Our target is the delta subunit of formate dehydrogenase from Neptunomonas: MSHSQLDQLIIMANQIADNNHLDTDAESVEFIATHIKKFWARSMKEELIAYAKEGGDKLNVLATQAVMVLSEQYTSRST

Our starting binder is an antibody Fv, with heavy and light variable domains: VH: QVQLVQSGAEVKKPGASVKVSCKASGYTFTIRLTHWVRQAPGQGLEWMGYIYVREGIIKYNEKFKGKATMTSDTSASTAYMELSSLRSDDTAVYYCAREGKSGIGNDYWGQGTTVTVSS VL: DIVMTQSPSTLSASVGDRVTITCKASQSVYDDLAWYQQKPGKAPKLLISDATSLLSGVPSRFSGSGSGTEFTLTISSLQPDDFATYFCQQDYDNPSTFGQGTKLEIK

In silico complex, binder last:
């Protein structure tokens, strides 16, 4: 994968998070996770999840929480 | 407590219109997708489309474009579906449903609204 | 449109039986498949999301398996409450589509 592709995904996830501070952090996290799940290609989701699992340093707090929610959903499938 | 409550049964003549409502409670209506699904008598389920208020997205099954119009009233946490130019084969139960968190499957459903079109 | 074909269309079984219902997609839907139970006069009830993930409150005798084009719903030991119609649904591609249904009846 190219650095520019992953950097784009990080920027997009952070922008979604920055633009969607709802009444509670829990609601914000739910929205961000739903948006990514619904509208991002499978390969994009997998790439961002892998990045977050390896540290995810460039993701902001809400984006990190949302990506970890997605990660849990995909992990439960493997069992 | 998550709940979707739909408007009551309707009996219509061919050529008329009907507007079905779906009031959501117990969750933030705007950040979850609301789907519409119909079921003709004795038949299976047919996906009609969804509305996603936060993102301003409305998606239709192409089969129902021109027949169905989906709208919402955010202040009332209510989704609407209007069916125009009704025909007898529009007779069905119409459901609204909330998309589950995984995005695959609808975890809460309204009770259904029976629309009967007869001359 | 992705056609979802369920088999069998009608299944007769007894309490305590193990039953399987199959759903086949006309093209890969990966694991973007849901299973529903519907009783007469009621809305569908979601049993399984993402092909295999059992919803909270659904009895553990229900399980889902498969990916790609072929999926199976299994009820390991039928109970009286399980006599209903079952539908699969793909939500991989627009329009989302349902199988035609499998009616599970008392033998």
């Amino acid at each position: 994968m190219s650095h520019s592709q992953l950097d784009q995904l990080i920027i997009m996830a952070n922008q979604i998070a920055d633009n969607n501070h709802l009444d509670t952090d829990a609601e914000s996290v739910e929205f961000i996770a739903t948006h990514i799940k619904k509208f991002w290609a499978r390969s994009m989701k997998e790439e961002l999840i892998a990045y977050a699992k390896e540290g995810g340093d460039k993701l902001n707090v809400l984006a990190t929480q949302a990506v970890m929610v997605l990660s849990e959903q995909y992990t439960s499938r493997s069992t | 407590q998550v709940q979707l409550v739909q408007s009551g049964a309707e009996v219509k003549k061919p050529g008329a219109s009907v507007k079905v409502s779906c009031k959501a409670s117990g969750y933030t209506f705007t950040i979850r997708l609301t789907h519409w699904v119909r079921q003709a008598p004795g038949q299976g389920l047919e996906w009609m489309g969804y509305i996603y208020v936060r993102e301003g997205i409305i998606k239709y099954n192409e089969k129902f474009k021109g027949k169905a119009t989906m709208t919402s009233d955010t202040s009332a946490s209510t989704a609407y579906m209007e069916l125009s130019s009704l025909r007898s084969d529009d007779t069905a139960v119409y459901y609204c449903a909330r998309e589950g968190k995984s995005g695959i499957g609808n975890d809460y459903w309204g009770q259904g609204t029976t629309v009967t079109v007869s001359s | 449109d992705i056609v979802m074909t369920q088999s069998p269309s009608t299944l007769s079984a007894s309490v305590g039986d193990r039953v399987t219902i199959t759903c086949k997609a006309s093209q890969s839907v990966y694991d973007d498949l849901a299973w529903y139970q519907q009783k007469p006069g009621k809305a569908p009830k979601l049993l399984i999301s993402d092909a295999t993930s059992l919803l909270s409150g659904v009895p553990s005798r229900f399980s889902g398996s498969g990916s790609g084009t072929e999926f199976t719903l299994t009820i390991s030991s039928l109970q009286p409450d399980d006599f209903a119609t079952y539908f699969c649904q793909q939500d991989y591609d627009n329009p989302s589509t349902f199988g035609q249904g499998t009616k599970l009846e008392i033998k």

The site is mostly helical. It offers a hydrophobic patch around Phe31 and Phe39, acidic Glu27 and Glu30, and basic Lys37, Lys38, Arg42 and Arg77. The heavy chain covers the patch and the acids, while light-chain aspartates face the basic residues. I label binder residues heavy or light, leave the target's unlabelled, and number each chain sequentially, without an antibody scheme. All structures and outcomes here are computed, with no experiment behind them.

Each mutant is built on and compared with the reference, the best design so far. We begin with heavy p.Glu55Asp, where the glutamate rests against Phe31 and hydrogen-bonds to His35. My read is a probable loss in affinity. No reliable pose emerges, but the shorter aspartate may struggle to reach His35.

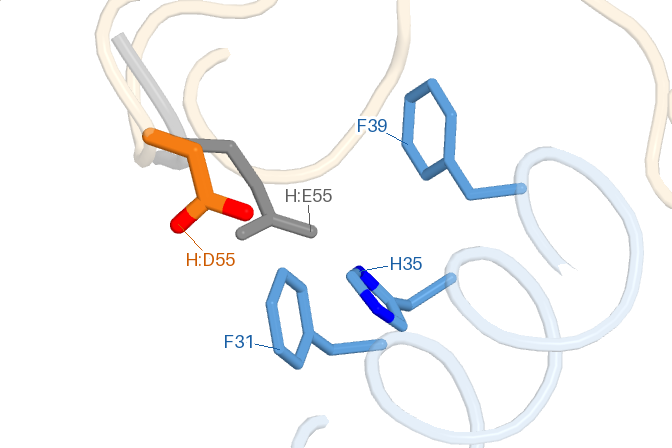
Heavy p.Glu55Asp is laid onto the reference pose near Phe31, His35 and Phe39, with the old side chain gray, the new orange and target residues blue. Each close-up shows one of several predicted models, with close polar atoms joined by dashes; some don't hold up in repeat predictions, and the text doesn't count them.

Next is heavy p.Ile31Val/p.Tyr50His. The isoleucine touches Leu22, Glu27 and Phe31, and the tyrosine lies against Lys38. Against the reference, the pair sharply lowers predicted affinity. The binder cannot be placed with confidence. Both side chains shrink, so lost packing is plausible, though I cannot separate their effects.

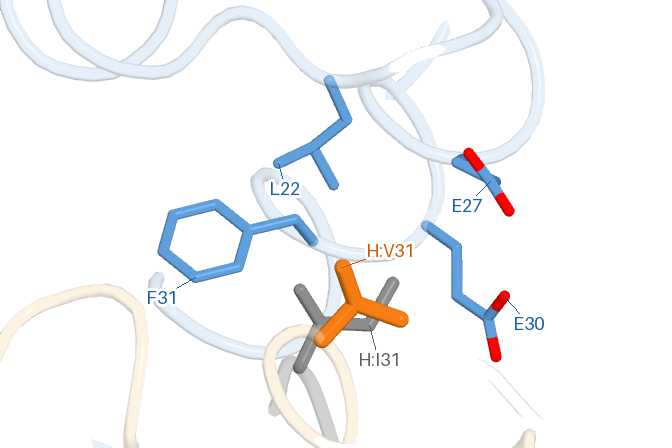
Heavy p.Ile31Val is shown with Leu22, Glu27, Glu30 and Phe31.

Now take heavy p.Arg32Ile, at an arginine that lies along Glu30 and forms a salt bridge with it. The predicted outcome is a steep decline in binding. There is no dependable pose to inspect, but isoleucine cannot pair with a carboxylate, which suggests the bridge matters.

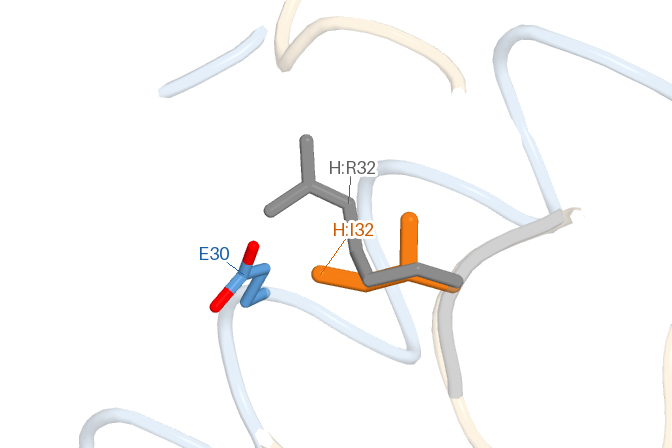
Heavy p.Arg32Ile is shown beside Glu30.

In light p.Asp32Glu, the original aspartate pairs with Arg42 and Arg77. I expect no real difference in affinity. The glutamate keeps only the Arg42 bridge, while the backbone of heavy Gly103 gains a hydrogen bond to Lys37. Such gains and losses may balance out.

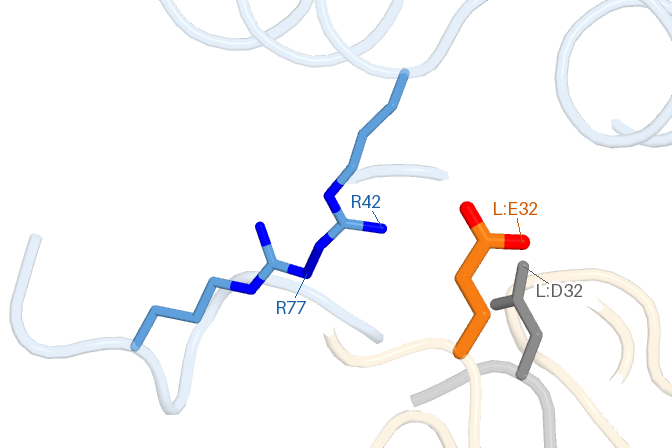
Light p.Asp32Glu appears with Arg42 and Arg77.

Heavy p.Arg54Phe/light p.Asp50Trp alters both chains. The arginine hydrogen-bonds to Asn20 and the Asn19 backbone and touches Phe31; the aspartate pairs with Lys37 and Arg77. Predicted affinity stays at the reference level. The phenylalanine sits against Asn20, Leu22 and Phe31, and the tryptophan against Gln73 and Arg77, so new packing may offset the lost polar bonds.

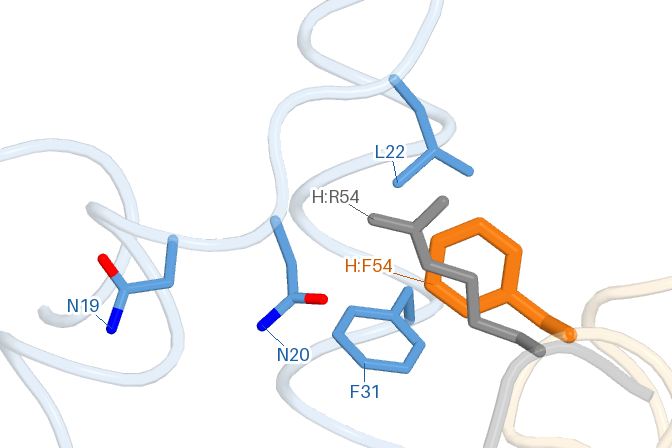
Heavy p.Arg54Phe appears with Asn19, Asn20, Leu22 and Phe31.

The mutation light p.Asp91Glu lengthens an acid that forms a salt bridge with Lys38. The computed outcome is essentially unchanged binding. The glutamate finds no lasting partner on the target, so this bridge seems dispensable, perhaps because heavy Glu99 also pairs with Lys38.

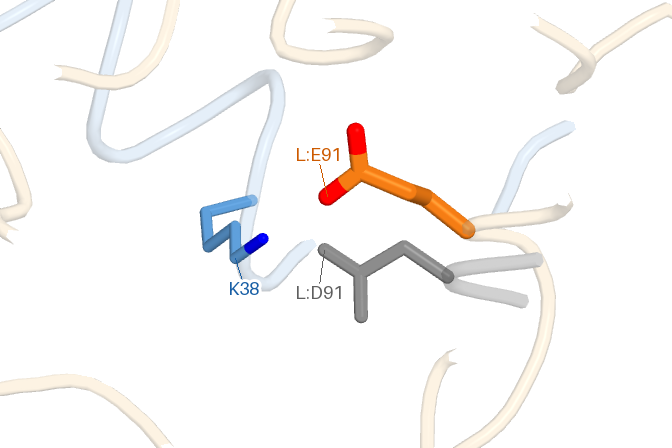
Light p.Asp91Glu is drawn with Lys38.

Consider heavy p.Tyr52Arg/p.Ser102Ala. The tyrosine lies against Phe31 and Phe39, while the serine just grazes Lys37 and Gln73. My read of the prediction is no real difference. The arginine keeps Phe31 and exchanges the Phe39 contact for hydrogen bonds to Thr34 and His35, possibly an even trade. The alanine stays at the margin.

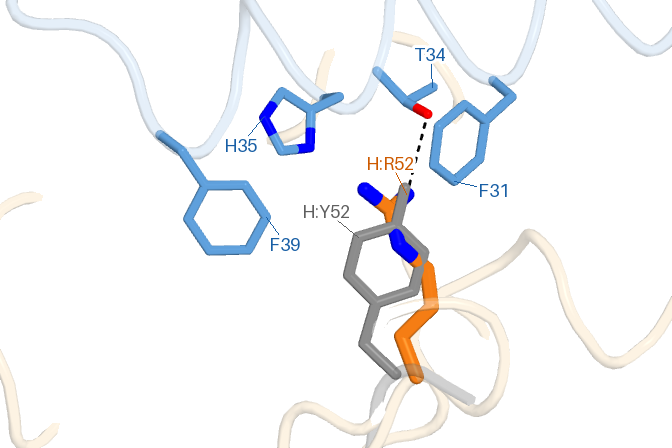
Heavy p.Tyr52Arg is shown with Phe31, Thr34, His35 and Phe39.

Heavy p.Ile31Trp/p.Arg54His replaces the isoleucine touching Leu22, Glu27 and Phe31, and the arginine touching Asn19, Asn20 and Phe31. With the reference as baseline, modelled affinity falls a long way. No trustworthy pose results. Tryptophan may be too bulky, but this mutant alone cannot tell us.

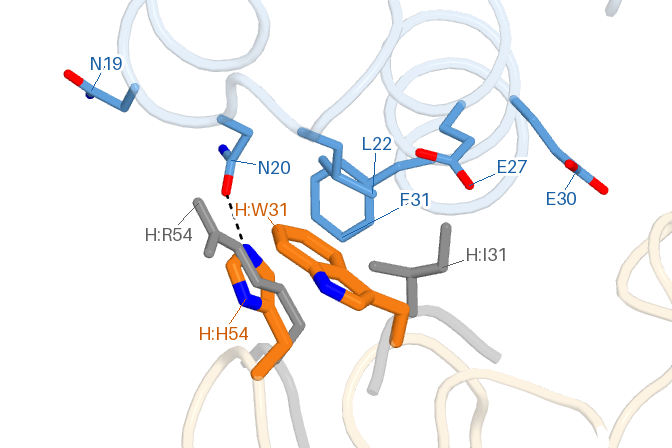
Heavy p.Ile31Trp/p.Arg54His appears with Asn19, Asn20, Leu22, Glu27, Glu30 and Phe31.

Now heavy p.Arg54His comes alone, at that same arginine beside Asn19, Asn20 and Phe31. The predicted result is about the same binding. Histidine retains the Asn20 hydrogen bond and the Phe31 contact. That points to heavy Trp31, alone or in combination, as the source of the previous drop.

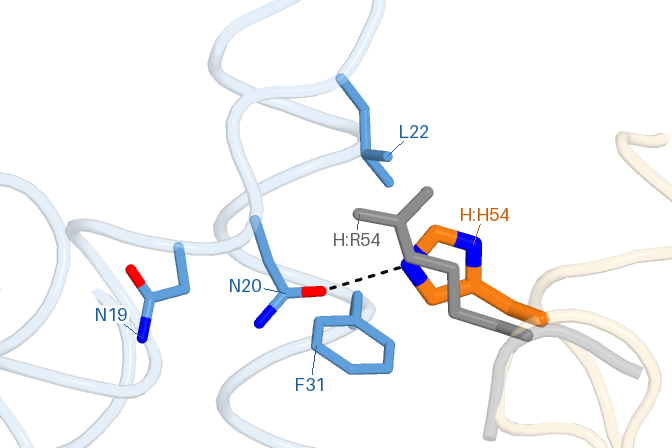
Heavy p.Arg54His is drawn with Asn19, Asn20, Leu22 and Phe31.

Heavy p.Tyr52Phe removes the hydroxyl from the ring that meets Phe31 and Phe39. Here I expect a gain in affinity, and this mutant becomes the reference. The ring keeps both partners and adds Thr34. The pose shifts, and Lys37 leaves light Asp50 for heavy Glu99 and the backbone of heavy Gly100. A less polar ring probably settles more easily into this patch.

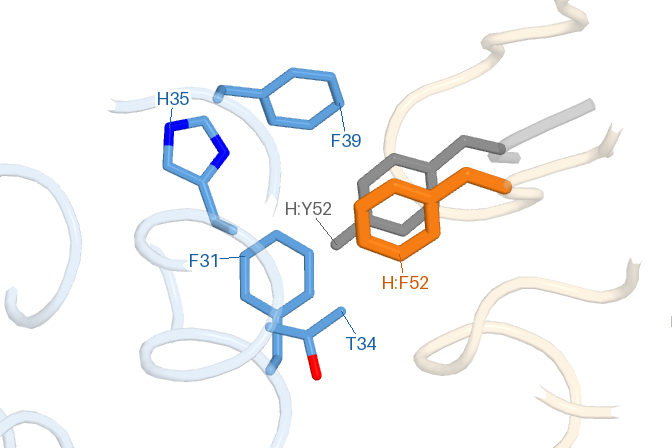
Heavy p.Tyr52Phe is shown with Phe31, Thr34, His35 and Phe39.

On that background comes heavy p.Arg54Met/p.Glu55Ile. The arginine hydrogen-bonds to Asn20 and touches Phe31; the glutamate hydrogen-bonds to His35 and touches Phe31 and Phe39. Relative to the reference, predicted affinity is far lower, and the pose is uncertain. Since heavy position 54 has tolerated other residues and heavy position 55 has not, I suspect the loss of the glutamate, though this pair does not isolate it.

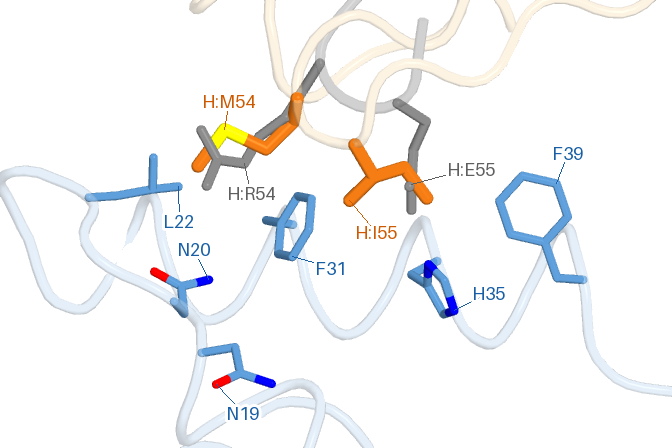
Heavy p.Arg54Met/p.Glu55Ile appears with Asn19, Asn20, Leu22, Phe31, His35 and Phe39.

Heavy p.His35Gln changes a binder histidine that only brushes Lys38. The modelled outcome is no appreciable change in binding. Glutamine is just as peripheral, so there is probably little at stake in this swap.

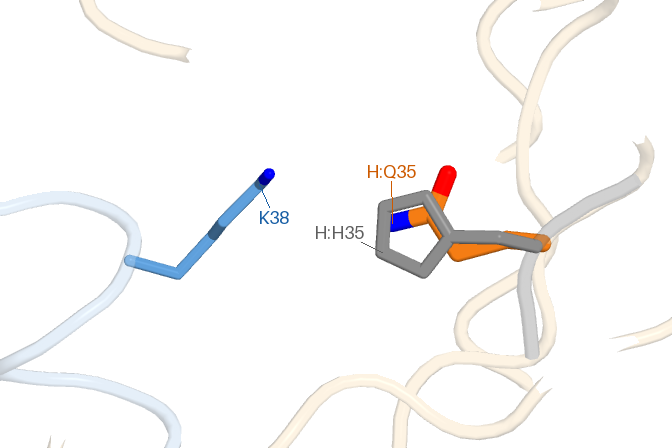
Heavy p.His35Gln is drawn with Lys38.

Heavy p.Ile104Arg lies in the third heavy-chain loop, where the isoleucine makes no consistent target contact. My read of the prediction is a gain in affinity, so we carry it forward. The arginine rests against Gln73, the pose shifts, and heavy Ser102 gains hydrogen bonds to Glu30 and Gln73. Some contacts go, including heavy Tyr50 with Lys38, but closer engagement of the loop seems to outweigh them.

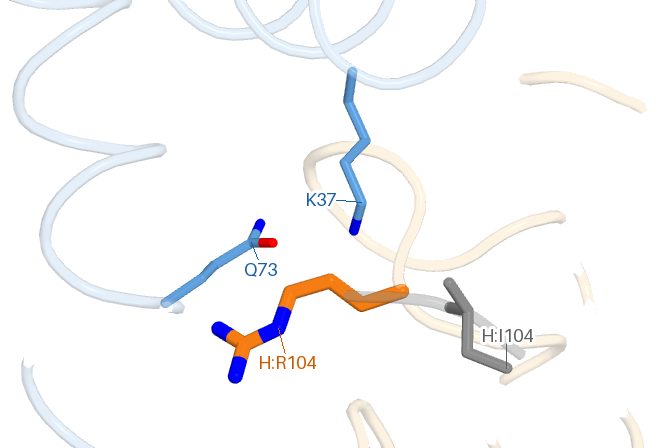
Heavy p.Ile104Arg is shown with Lys37 and Gln73, the old binder laid onto the new pose.

Heavy p.Arg32Gly removes the side chain that forms a salt bridge with Glu30. Compared with the reference, it lowers predicted affinity. Glycine holds no stable contact, and gains elsewhere apparently fail to compensate. As with isoleucine here, the missing charge pair is the likely explanation.

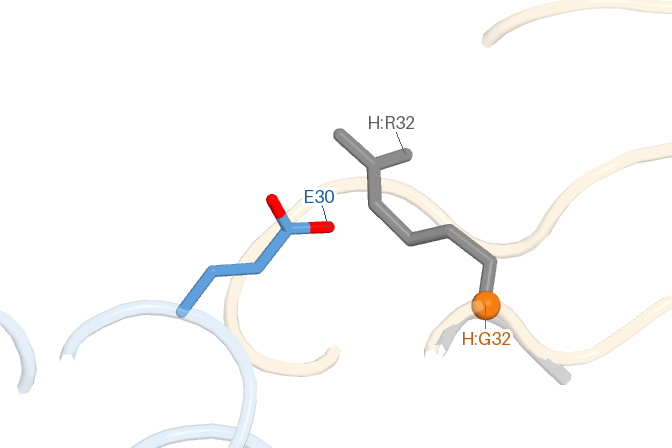
Heavy p.Arg32Gly is shown beside Glu30.

In heavy p.Ile57Leu/p.Gly103Ala, the isoleucine touches Phe39 and the glycine backbone hydrogen-bonds to Lys37. The computed outcome is a decline in binding. Both interactions survive, and the alanine adds packing against Lys37 and Lys38, so the contacts do not explain this result.

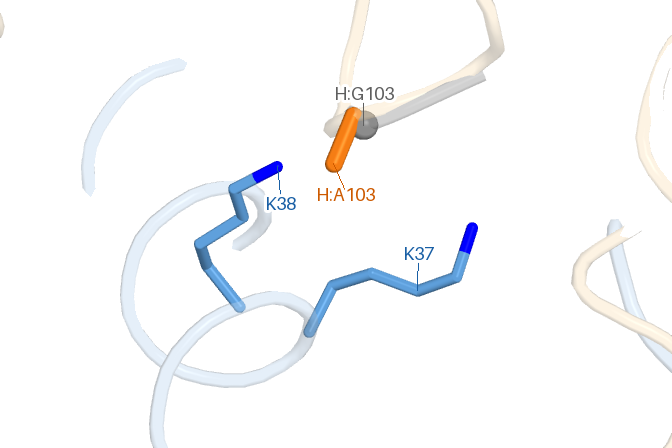
Heavy p.Gly103Ala is drawn with Lys37 and Lys38.

Now consider heavy p.Lys101Ser/p.Ser102Ala. The lysine leans on Glu30; the serine hydrogen-bonds to Glu30 through its hydroxyl, and to Glu30 and Gln73 through its backbone. I expect a gain in affinity, and both mutations join the reference. Heavy Ser101 now hydrogen-bonds to Glu30, while heavy Ala102 keeps the backbone bonds and nestles against Ala33. Moving the hydroxyl along by one residue may free its old position for nonpolar packing, although the credit belongs to the pair.

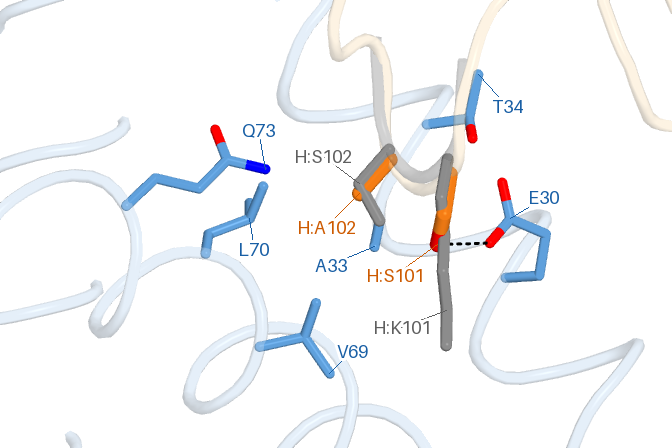
Heavy p.Lys101Ser/p.Ser102Ala appears with Glu30, Ala33, Thr34, Val69, Leu70 and Gln73.

The best design overall carries heavy p.Tyr52Phe/p.Lys101Ser/p.Ser102Ala/p.Ile104Arg. It has a confidently modelled interface and is predicted to bind far better than the start. Here is its sequence: VH: QVQLVQSGAEVKKPGASVKVSCKASGYTFTIRLTHWVRQAPGQGLEWMGYIFVREGIIKYNEKFKGKATMTSDTSASTAYMELSSLRSDDTAVYYCAREGSAGRGNDYWGQGTTVTVSS VL: DIVMTQSPSTLSASVGDRVTITCKASQSVYDDLAWYQQKPGKAPKLLISDATSLLSGVPSRFSGSGSGTEFTLTISSLQPDDFATYFCQQDYDNPSTFGQGTKLEIK

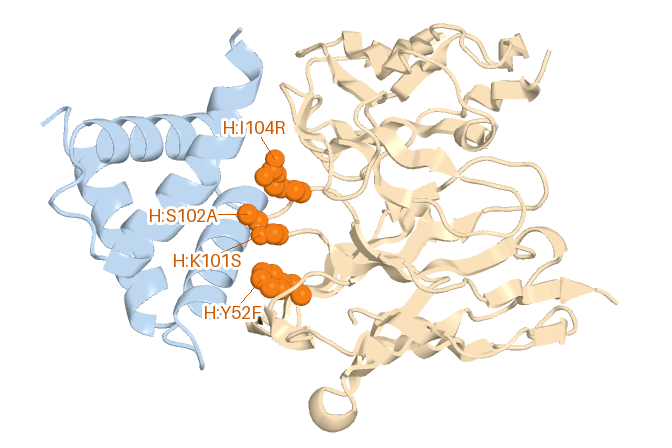
The final complex shows the target in pale blue, the binder in pale orange and the side chains that differ from the start as orange spheres.

So what does this target want? Over the hydrophobic patch, the predictions favor nonpolar side chains: heavy Phe52, flanked by heavy Ile31 and heavy Ile57. Around it, they favor a positive heavy Arg32 for Glu30 and a full-length heavy Glu55 for His35. In the third heavy-chain loop, they favor small residues at heavy positions 101 to 103, hydrogen-bonding to Glu30, Lys37 and Gln73, followed by heavy Arg104 against Gln73. Acids at heavy Glu99 and light Asp31, Asp50 and Asp91 meet the basic residues, though the light-chain bridges tested look negotiable, as does heavy position 54.

The predictions argue against stripping the charge from heavy Arg32 or shortening heavy Glu55. More tentatively, because these mutations came in pairs, they also discourage resizing heavy Ile31, making heavy positions 54 and 55 both hydrophobic, and combining heavy Leu57 with heavy Ala103.